Mutating a helical minibinder against translation initiation factor IF-3

The target, IF-3: MKGGKRIQFTRPNRINNEIRAIKVRLTGVEGDQIGIVNLREALEKAEELGLDLVEISPNAEPPVCRIMDYGKFLYEKSKSSKEQKKKQKVIQVKEIKFRPSTDEGDYQVKLRNLIRFLEDGDKVKITLRFRGREMAHQKIGIDVLNRVKNDLIELAIIESFPSKIEGRQMIMVLAPKKK

The starting binder, 77 residues long: SEERREARELADLAFELFELMFRDDVDRRKLRRLKKEFEEMERRVRGNKNFARTIEAIRFYIEILEEMVEEEEAEAQ

Predicted complex (target, then binder):
């Protein structure tokens, strides 16, 4: 952490790289108990979903952390931010990472987060990552992207759709529909 | 050890209070119970600086929850 505002005035929680534990007890986006995992694994899970890893119970052994959009949380829960919300209109691009072989459970979790981002007015970047022999299976990747597109057709407009794999990934960008 | 149990109890309080903030309606009975538990724990651990960050976090969560309850009551008027 190197920014000029290292810790905000009203923010007691450590997030992301501020967390100093070796292991954490991880709670998922929906409040589901994932279990005790290494800090690195917890950070990777949050990054895949375009979210933060937040330390909510620092003195636990291990510390309890939750995956969530911490910035949004602070703005929505802050009493003094009600008038600031009217002035603060920052559109963000949230990235969610998929594999060509994403299972149904994982897909639904990621889809729900994509829906949340779009409903908040954010653009979403869907990144398919290919590993090893998956590179031979571009059609499966395109099928996943088409599935995401179709599942979000009521909420989003396609800004870009990939024609081929570039740099071991395919990237689709969706913008929220106006309303 | 007693300190280890105190740490676990405080961590559980912090988690439960944090989770209440993600509900559509604040469970007011549960909030009152957790606040009472926190007041008892705060007395038990008074002066122990090892718990300072968790105590600060719990106070922050309670403050948010109380504001949410006030907003719900104002809207019901």
């Amino acid at each position: 952490m190197k920014g000029g505002k290292r810790i905000q005035f009203t923010r007691p929680n450590r997030i992301n790289n501020e967390i100093r534990a070796i292991k954490v007890r991880l709670t998922g986006v929906e409040g589901d108990q994932i279990g005790i995992v290494n800090l690195r694994e917890a950070l990777e899970k949050a990054e895949e979903l375009g979210l933060d890893l937040v330390e909510i119970s620092p003195n636990a052994e291990p510390p309890v952390c939750r995956i969530m959009d911490y910035g949004k949380f602070l703005y929505e829960k802050s009493k003094s931010s009600k008038e600031q919300k009217k002035k603060q209109k920052v559109i963000q691009v949230k990235e969610i990472k998929f594999r060509p072989s994403t299972d149904e459970g994982d897909y639904q979790v990621k889809l729900r987060n994509l829906i949340r981002f779009l409903e908040d007015g954010d653009k979403v970047k869907i990144t398919l990552r290919f590993r090893g022999r998956e590179m031979a299976h571009q059609k499966i990747g395109i099928d996943v992207l088409n599935r995401v597109k179709n599942d979000l057709i009521e909420l989003a407009i396609i800004e870009s759709f990939p024609s081929k794999i570039e740099g071991r990934q395919m990237i689709m960008v969706l913008a929220p529909k106006k309303k | 050890s007693e300190e280890r149990r105190e740490a676990r109890e405080l961590a559980d309080l912090a988690f439960e209070l944090f989770e209440l903030m993600f509900r559509d309606d604040v469970d007011r009975r549960k909030l009152r119970r957790l606040k009472k538990e926190f007041e008892e724990m705060e007395r038990r651990v008074r002066g122990n600086k090892n718990f300072a960050r968790t105590i600060e976090a719990i106070r922050f969560y309670i403050e948010i929850l109380e504001e949410m309850v006030e907003e719900e009551e104002a809207e019901a008027q």

The binder lay against IF-3 through its first and third helices. Helix 1 covered the target's strand residues I56, S57, V64, R66 and M68 and reached F73 on a target helix. Helix 3 ran from the target's loops around N59 and P12 to its helical residues F73, L74, K77, K79 and K82. The site thus offered hydrophobic surface bordered by polar loops and charged side chains. All structures and effects on binding described here came from a model's predictions, not from measurements.

1. The first step combined F15Y and F22M in helix 1. F15 had rested on the target's I56 and V64, and F22 on its R66 and M68. The pair was expected to enhance affinity, and both mutations were carried forward. Y15 kept the hydrophobic contacts and added a hydrogen bond to target Q33, while M22 lay against target R66 and F73. A hydroxyl that finds a partner without disturbing the ring's packing is a plausible gain, but the flexible methionine may also have contributed.

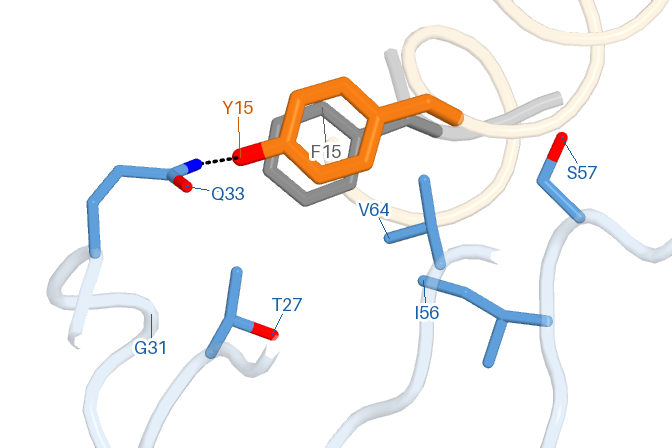
F15Y near target Q33, I56 and V64, with the old side chain in gray, the new one in orange and target residues in blue. Only one of the repeated predictions is pictured each time, with dashes for its possible hydrogen bonds; the discussion ignores those that don't recur across predictions.

2. In helix 3, N50Y replaced a residue that grazed target N59, and E67F one that leaned on target K79. Affinity was expected to fall sharply relative to the best design so far, and neither was kept. Y50 still only grazed N59, while F67 touched target S78 and K79. The binder's F51 lost its contact with N59, and its E71 lost a salt bridge to target K82. An aromatic ring may suit this lysine-rich stretch less well than an acid does.

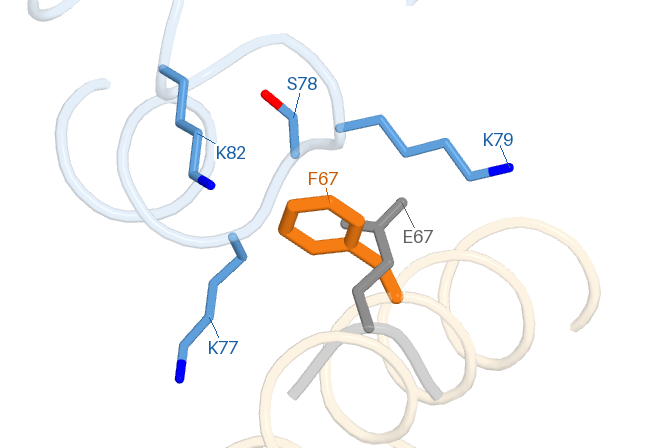
E67F beside target K77, S78, K79 and K82.

3. Next came F18V and N50T. F18 had spanned the target's I56, R66 and M68, whereas N50 hardly reached target N59. These mutations were expected to reduce affinity and were dropped. T50 made a backbone hydrogen bond to N59, but V18 retained only I56. Although the binder's Y15 gained contacts, its A11 and A14 came away from target S57. Valine was probably too short to cover the strand surface.

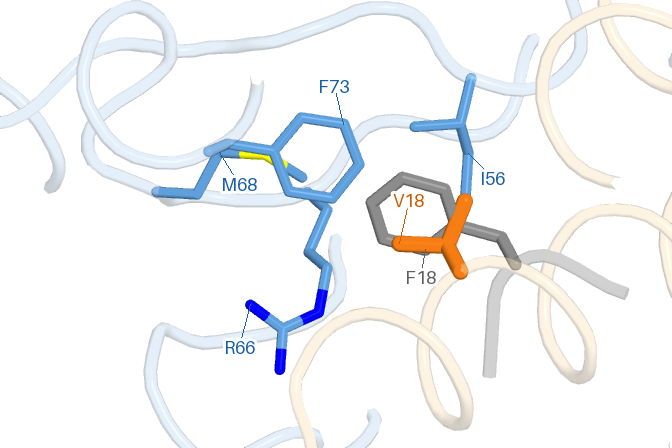
F18V with target I56, R66, M68 and F73.

4. M22Y altered the methionine lying on target R66 and F73, and E63Y a residue with no steady partner. A large reduction in affinity was expected, so the best design so far stood. The variant could not be placed on the target with confidence, leaving no contacts to explain the loss.

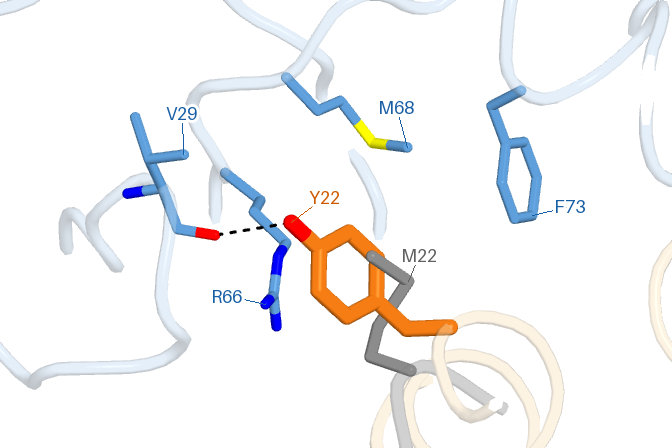
M22Y and the target's V29, R66, M68 and F73.

5. A11K and I64W enlarged a side chain on each contacting helix. A11 had touched target A60 and made a backbone hydrogen bond to target S57, and I64 had rested on target K77. The combination was expected to reduce affinity greatly and was discarded. No reliable binding geometry emerged. Lysine may have crowded the close approach at position 11, though the tryptophan could equally have been responsible.

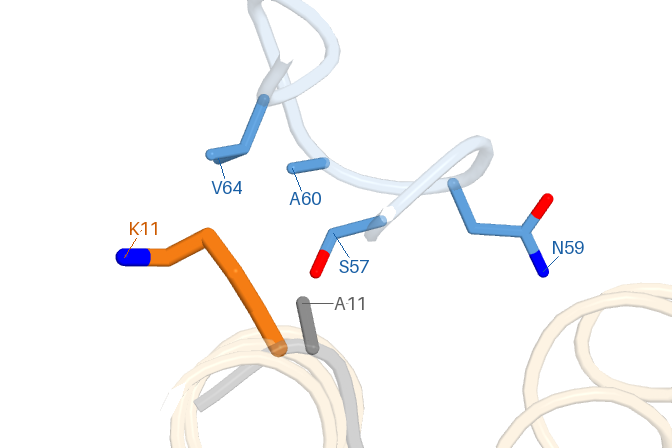
A11K among target S57, N59, A60 and V64.

6. R4E reversed the charge of the arginine paired with target E61, and I64L reshaped the side chain on target K77. Reduced affinity was expected, and neither mutation was retained. E4 had no steady contact, while L64 met target F9 and F73 and a few contacts appeared elsewhere. Replacing a salt bridge with a like charge seems the simplest explanation, although the leucine's effect was not separated from it.

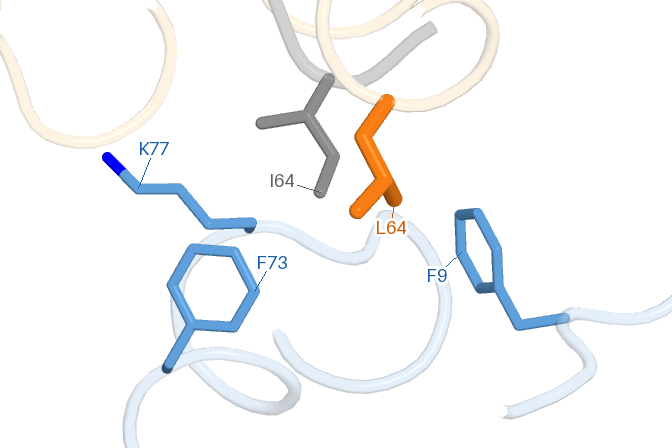
I64L with target F9, F73 and K77.

7. F18S and M22Q made two neighbours on helix 1 polar. Between them, the old residues had covered target I56, R66, M68 and F73. This step was expected to reduce affinity severely and was not adopted. The binder's placement became uncertain, plausibly because serine and glutamine could not bury that largely nonpolar patch.

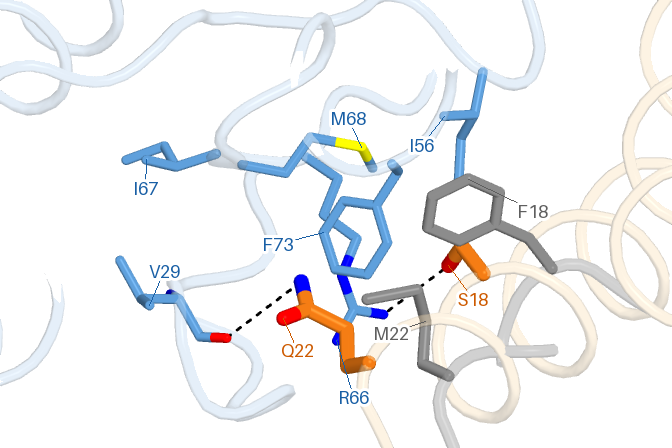
F18S and M22Q opposite target I56, R66, M68 and F73.

8. M22Y was tried with E56G. M22 had contacted target R66 and F73, and E56 had just brushed target P12. The expected loss of affinity was large, and the pair was set aside. Y22 lay on target R66 and M68, as the original phenylalanine had, and G56 still brushed P12. These contacts explain little. Glycine may have destabilized helix 3, or tyrosine may fit poorly at position 22, which would agree with step 4.

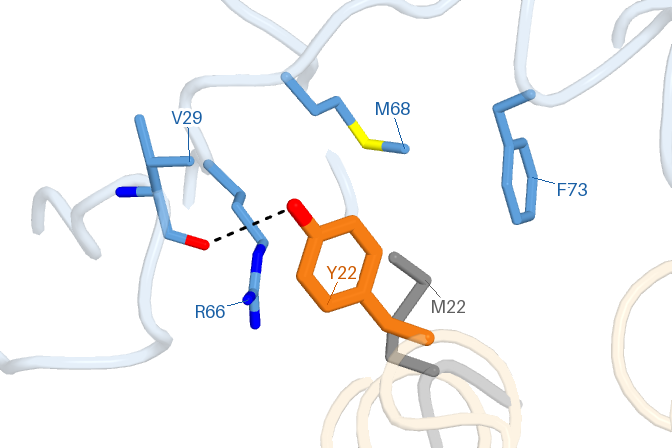
M22Y shown with target V29, R66, M68 and F73.

9. F60V and I64G shortened two side chains in helix 3, where F60 had sat against target P12 and L74, and I64 against target K77. Together they were expected to reduce affinity markedly, and they went no further. There was no dependable model of the complex. Lost hydrophobic bulk and a less stable helix were both reasonable suspects.

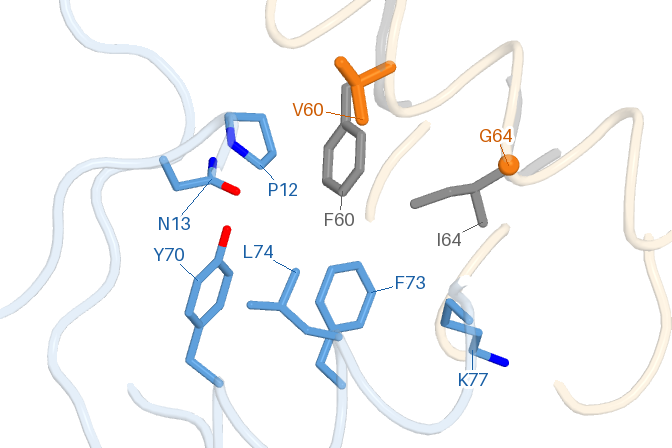
F60V and I64G near target P12, F73, L74 and K77.

10. E56T and F60S both faced target P12, which E56 had touched lightly and F60 had contacted along with target L74. Affinity was expected to be much reduced, and the best design so far was unchanged. T56 found no steady partner, and S60 kept P12 but lost L74. Elsewhere, the binder's F18 traded target R66 for F73. Serine probably could not bridge the target's loop and helix as the ring had.

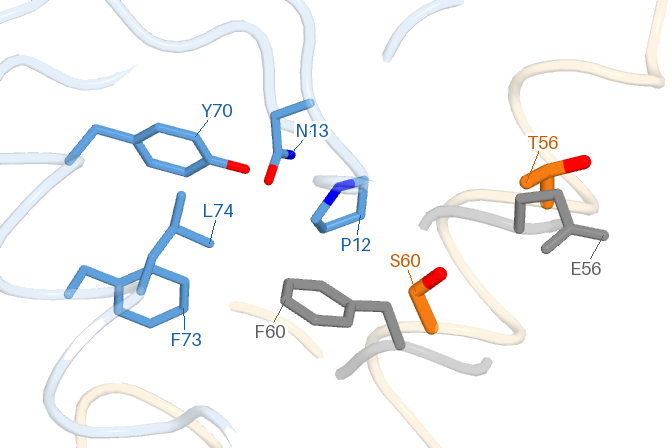
F60S and E56T with target P12, N13, Y70, F73 and L74.

11. Y61Q was paired with E67K. Y61 had hydrogen bonded to target N13 and the backbone of target I56, and E67 had lain against target K79. A steep reduction in affinity was expected, and both were rejected. With no trustworthy placement of the binder, the reasons are tentative: glutamine may have been too short for the tyrosine's bonds, and lysine may have been repelled by K79.

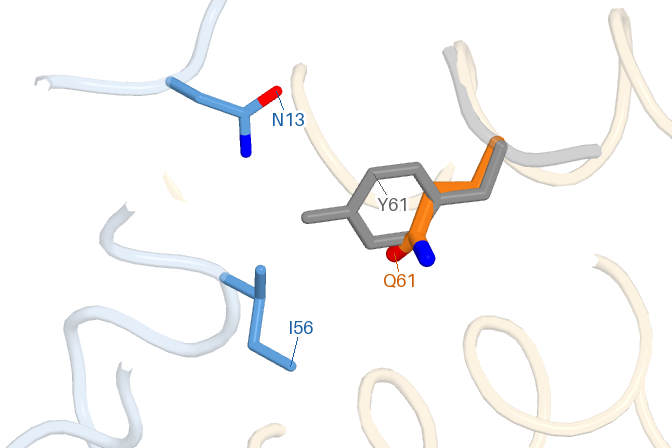
Y61Q with target N13 and I56, the variant superimposed on the earlier design's pose.

12. A7S and T54A flanked the target's N59 loop. A7 had scarcely touched N59, while T54 had hydrogen bonded to it and contacted target P58. The two were expected to enhance affinity and joined the best design so far. S7 hydrogen bonded to both the side chain and the backbone of N59, and A54 settled against that residue. The new bonds may have outweighed the loss of the threonine's bond and of the salt bridge from binder R4 to target E61, though neither mutation was tested alone.

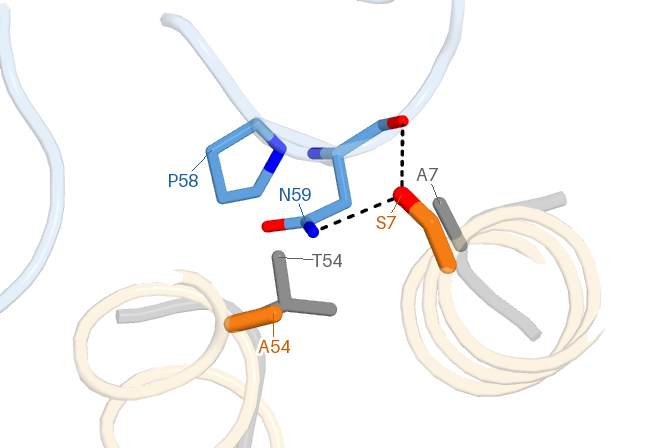
T54A and A7S around target P58 and N59.

13. A14D changed an alanine resting on target S57, and E67G removed a side chain that now both touched target K79 and hydrogen bonded to its backbone. They were expected to reduce affinity substantially and were not kept. D14 still met S57, but G67 had no steady contact, and the binder's E56 and F60 lost target P12 and F9, respectively. Burying an unpaired charge and placing glycine in a helix could each have been costly.

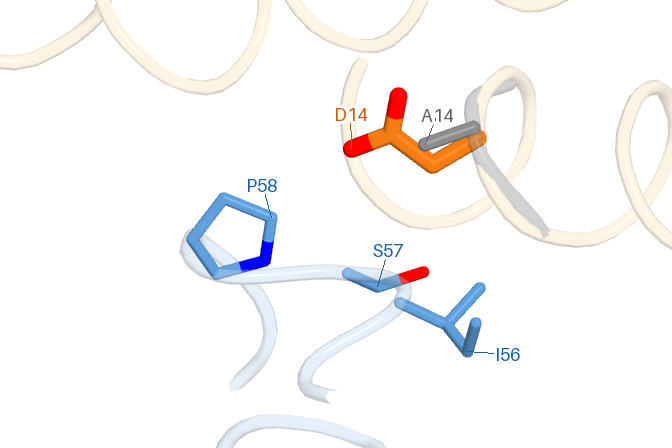
A14D beside target I56, S57 and P58.

14. A11L and F51Y followed. A11 had nestled against target N59 and A60, with its backbone bond to target S57, and F51 had only skimmed N59. The prediction was for greatly reduced affinity, so both were dropped. L11 kept the S57 bond and reached target V64, and Y51 contacted N59, but the binder's S7 lost its hydrogen bonds to N59. The added bulk may have shifted helix 1 against the loop.

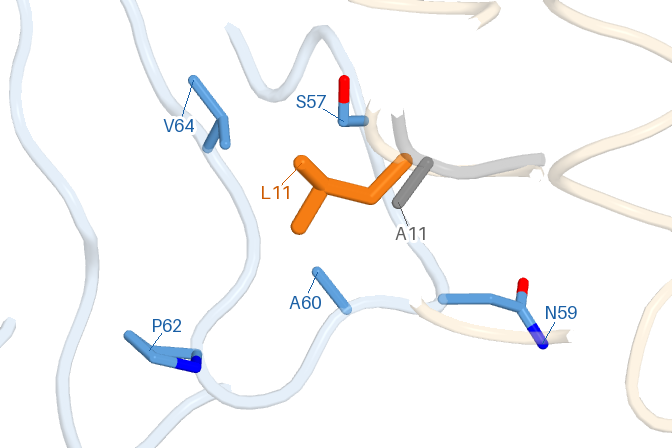
A11L among target S57, N59, A60, P62 and V64.

15. M21Q and F60Y added polar groups to two hydrophobic positions. M21 had lain on target F73 with a backbone hydrogen bond to target K77, and F60 had contacted target F9, P12 and L74. This variant was expected to reduce affinity strongly and was discarded. Q21 preserved the methionine's contacts, whereas Y60 kept only P12. The hydroxyl may have displaced the ring, although an amide against F73 could also have been unfavorable.

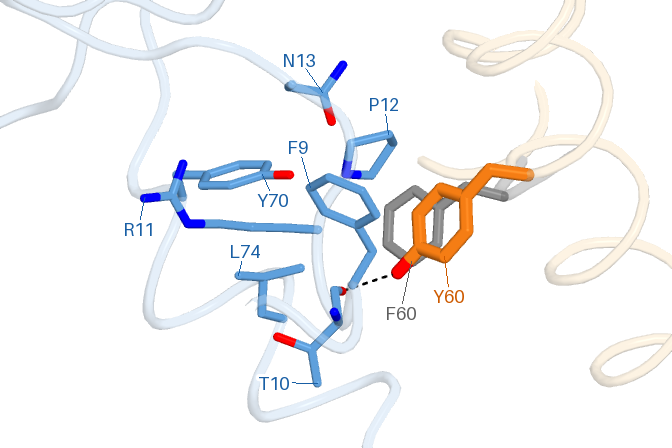
F60Y with target F9, P12, N13, Y70 and L74.

16. F51D and M68W changed two peripheral binder residues, in slight contact with target N59 and K77, respectively. Lower affinity was expected, and neither was carried forward. W68 remained peripheral. D51 hydrogen bonded to N59, but the binder's S7 exchanged its earlier bonds to that residue for one through its own backbone. The aspartate may have competed with the serine for the same partner.

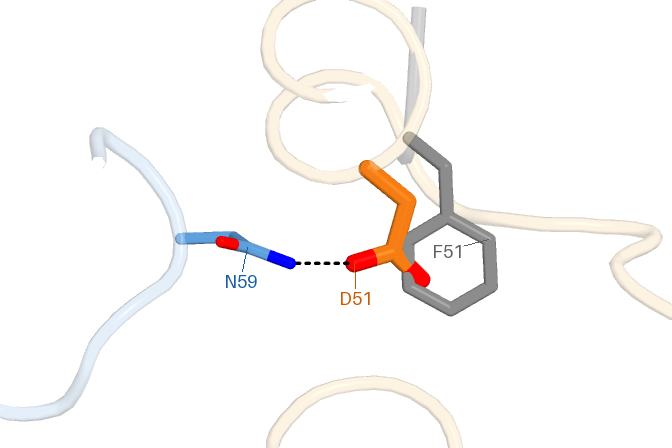
F51D next to target N59.

17. A11G and M21L both lay in helix 1. A11 had touched target N59 and A60, and M21 target F73, with backbone hydrogen bonds to the target's S57 and K77, respectively. Enhanced affinity was expected, and both mutations were kept. G11 retained only the S57 bond, and L21 reproduced the methionine's contacts. The salt bridge from binder R4 to target E61 returned, while binder E67 lost its bond to target K79. Glycine may have allowed a closer approach, or leucine may have suited F73 better, but the contacts do not settle it.

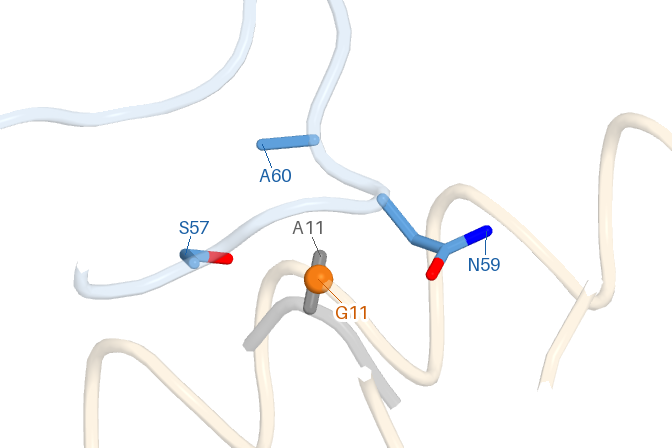
A11G with target S57, N59 and A60.

The design from step 17 was the best overall. It carried A7S, A11G, F15Y, M21L, F22M and T54A, which together were expected to enhance affinity greatly over the start, and its interface was predicted with confidence.

Its sequence: SEERRESRELGDLAYELFELLMRDDVDRRKLRRLKKEFEEMERRVRGNKNFARAIEAIRFYIEILEEMVEEEEAEAQ

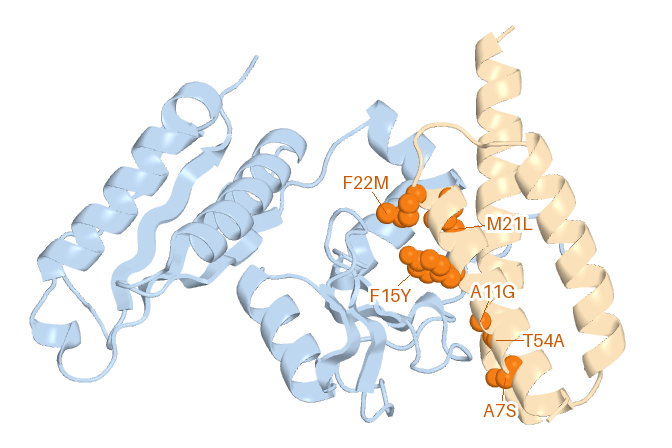
The whole final complex, with IF-3 in pale blue, the binder in pale orange and side chains that differ from the start as orange spheres.

Because every step changed two residues, the preferences of single positions remain inferences. The predictions favor broad hydrophobic cover, with the binder's F18 over target I56, R66, M68 and F73, its L21, M22 and I64 around F73, and its F60 between target P12 and L74. Tyrosines suit binder positions 15 and 61, where they can hydrogen bond to target Q33 and N13, respectively. Against the target's S57 to A60 segment, the predictions favor small residues: serine at 7 to bond with N59, glycine at 11, and alanine at 14 and 54. Around the edge, the binder's R4, E19, R53 and E71 complement the charges of the target's E61, R66, E55 and K82.

The predictions argue against shrinking F18 or F60, making the hydrophobic positions polar, and putting tyrosine at 22 or 60. They also disfavor bulk at 11, an acid at 4, 14 or 51, and replacing Y61 or E67. Glycine appeared in a favored design only at position 11, where the binder's backbone itself met the target.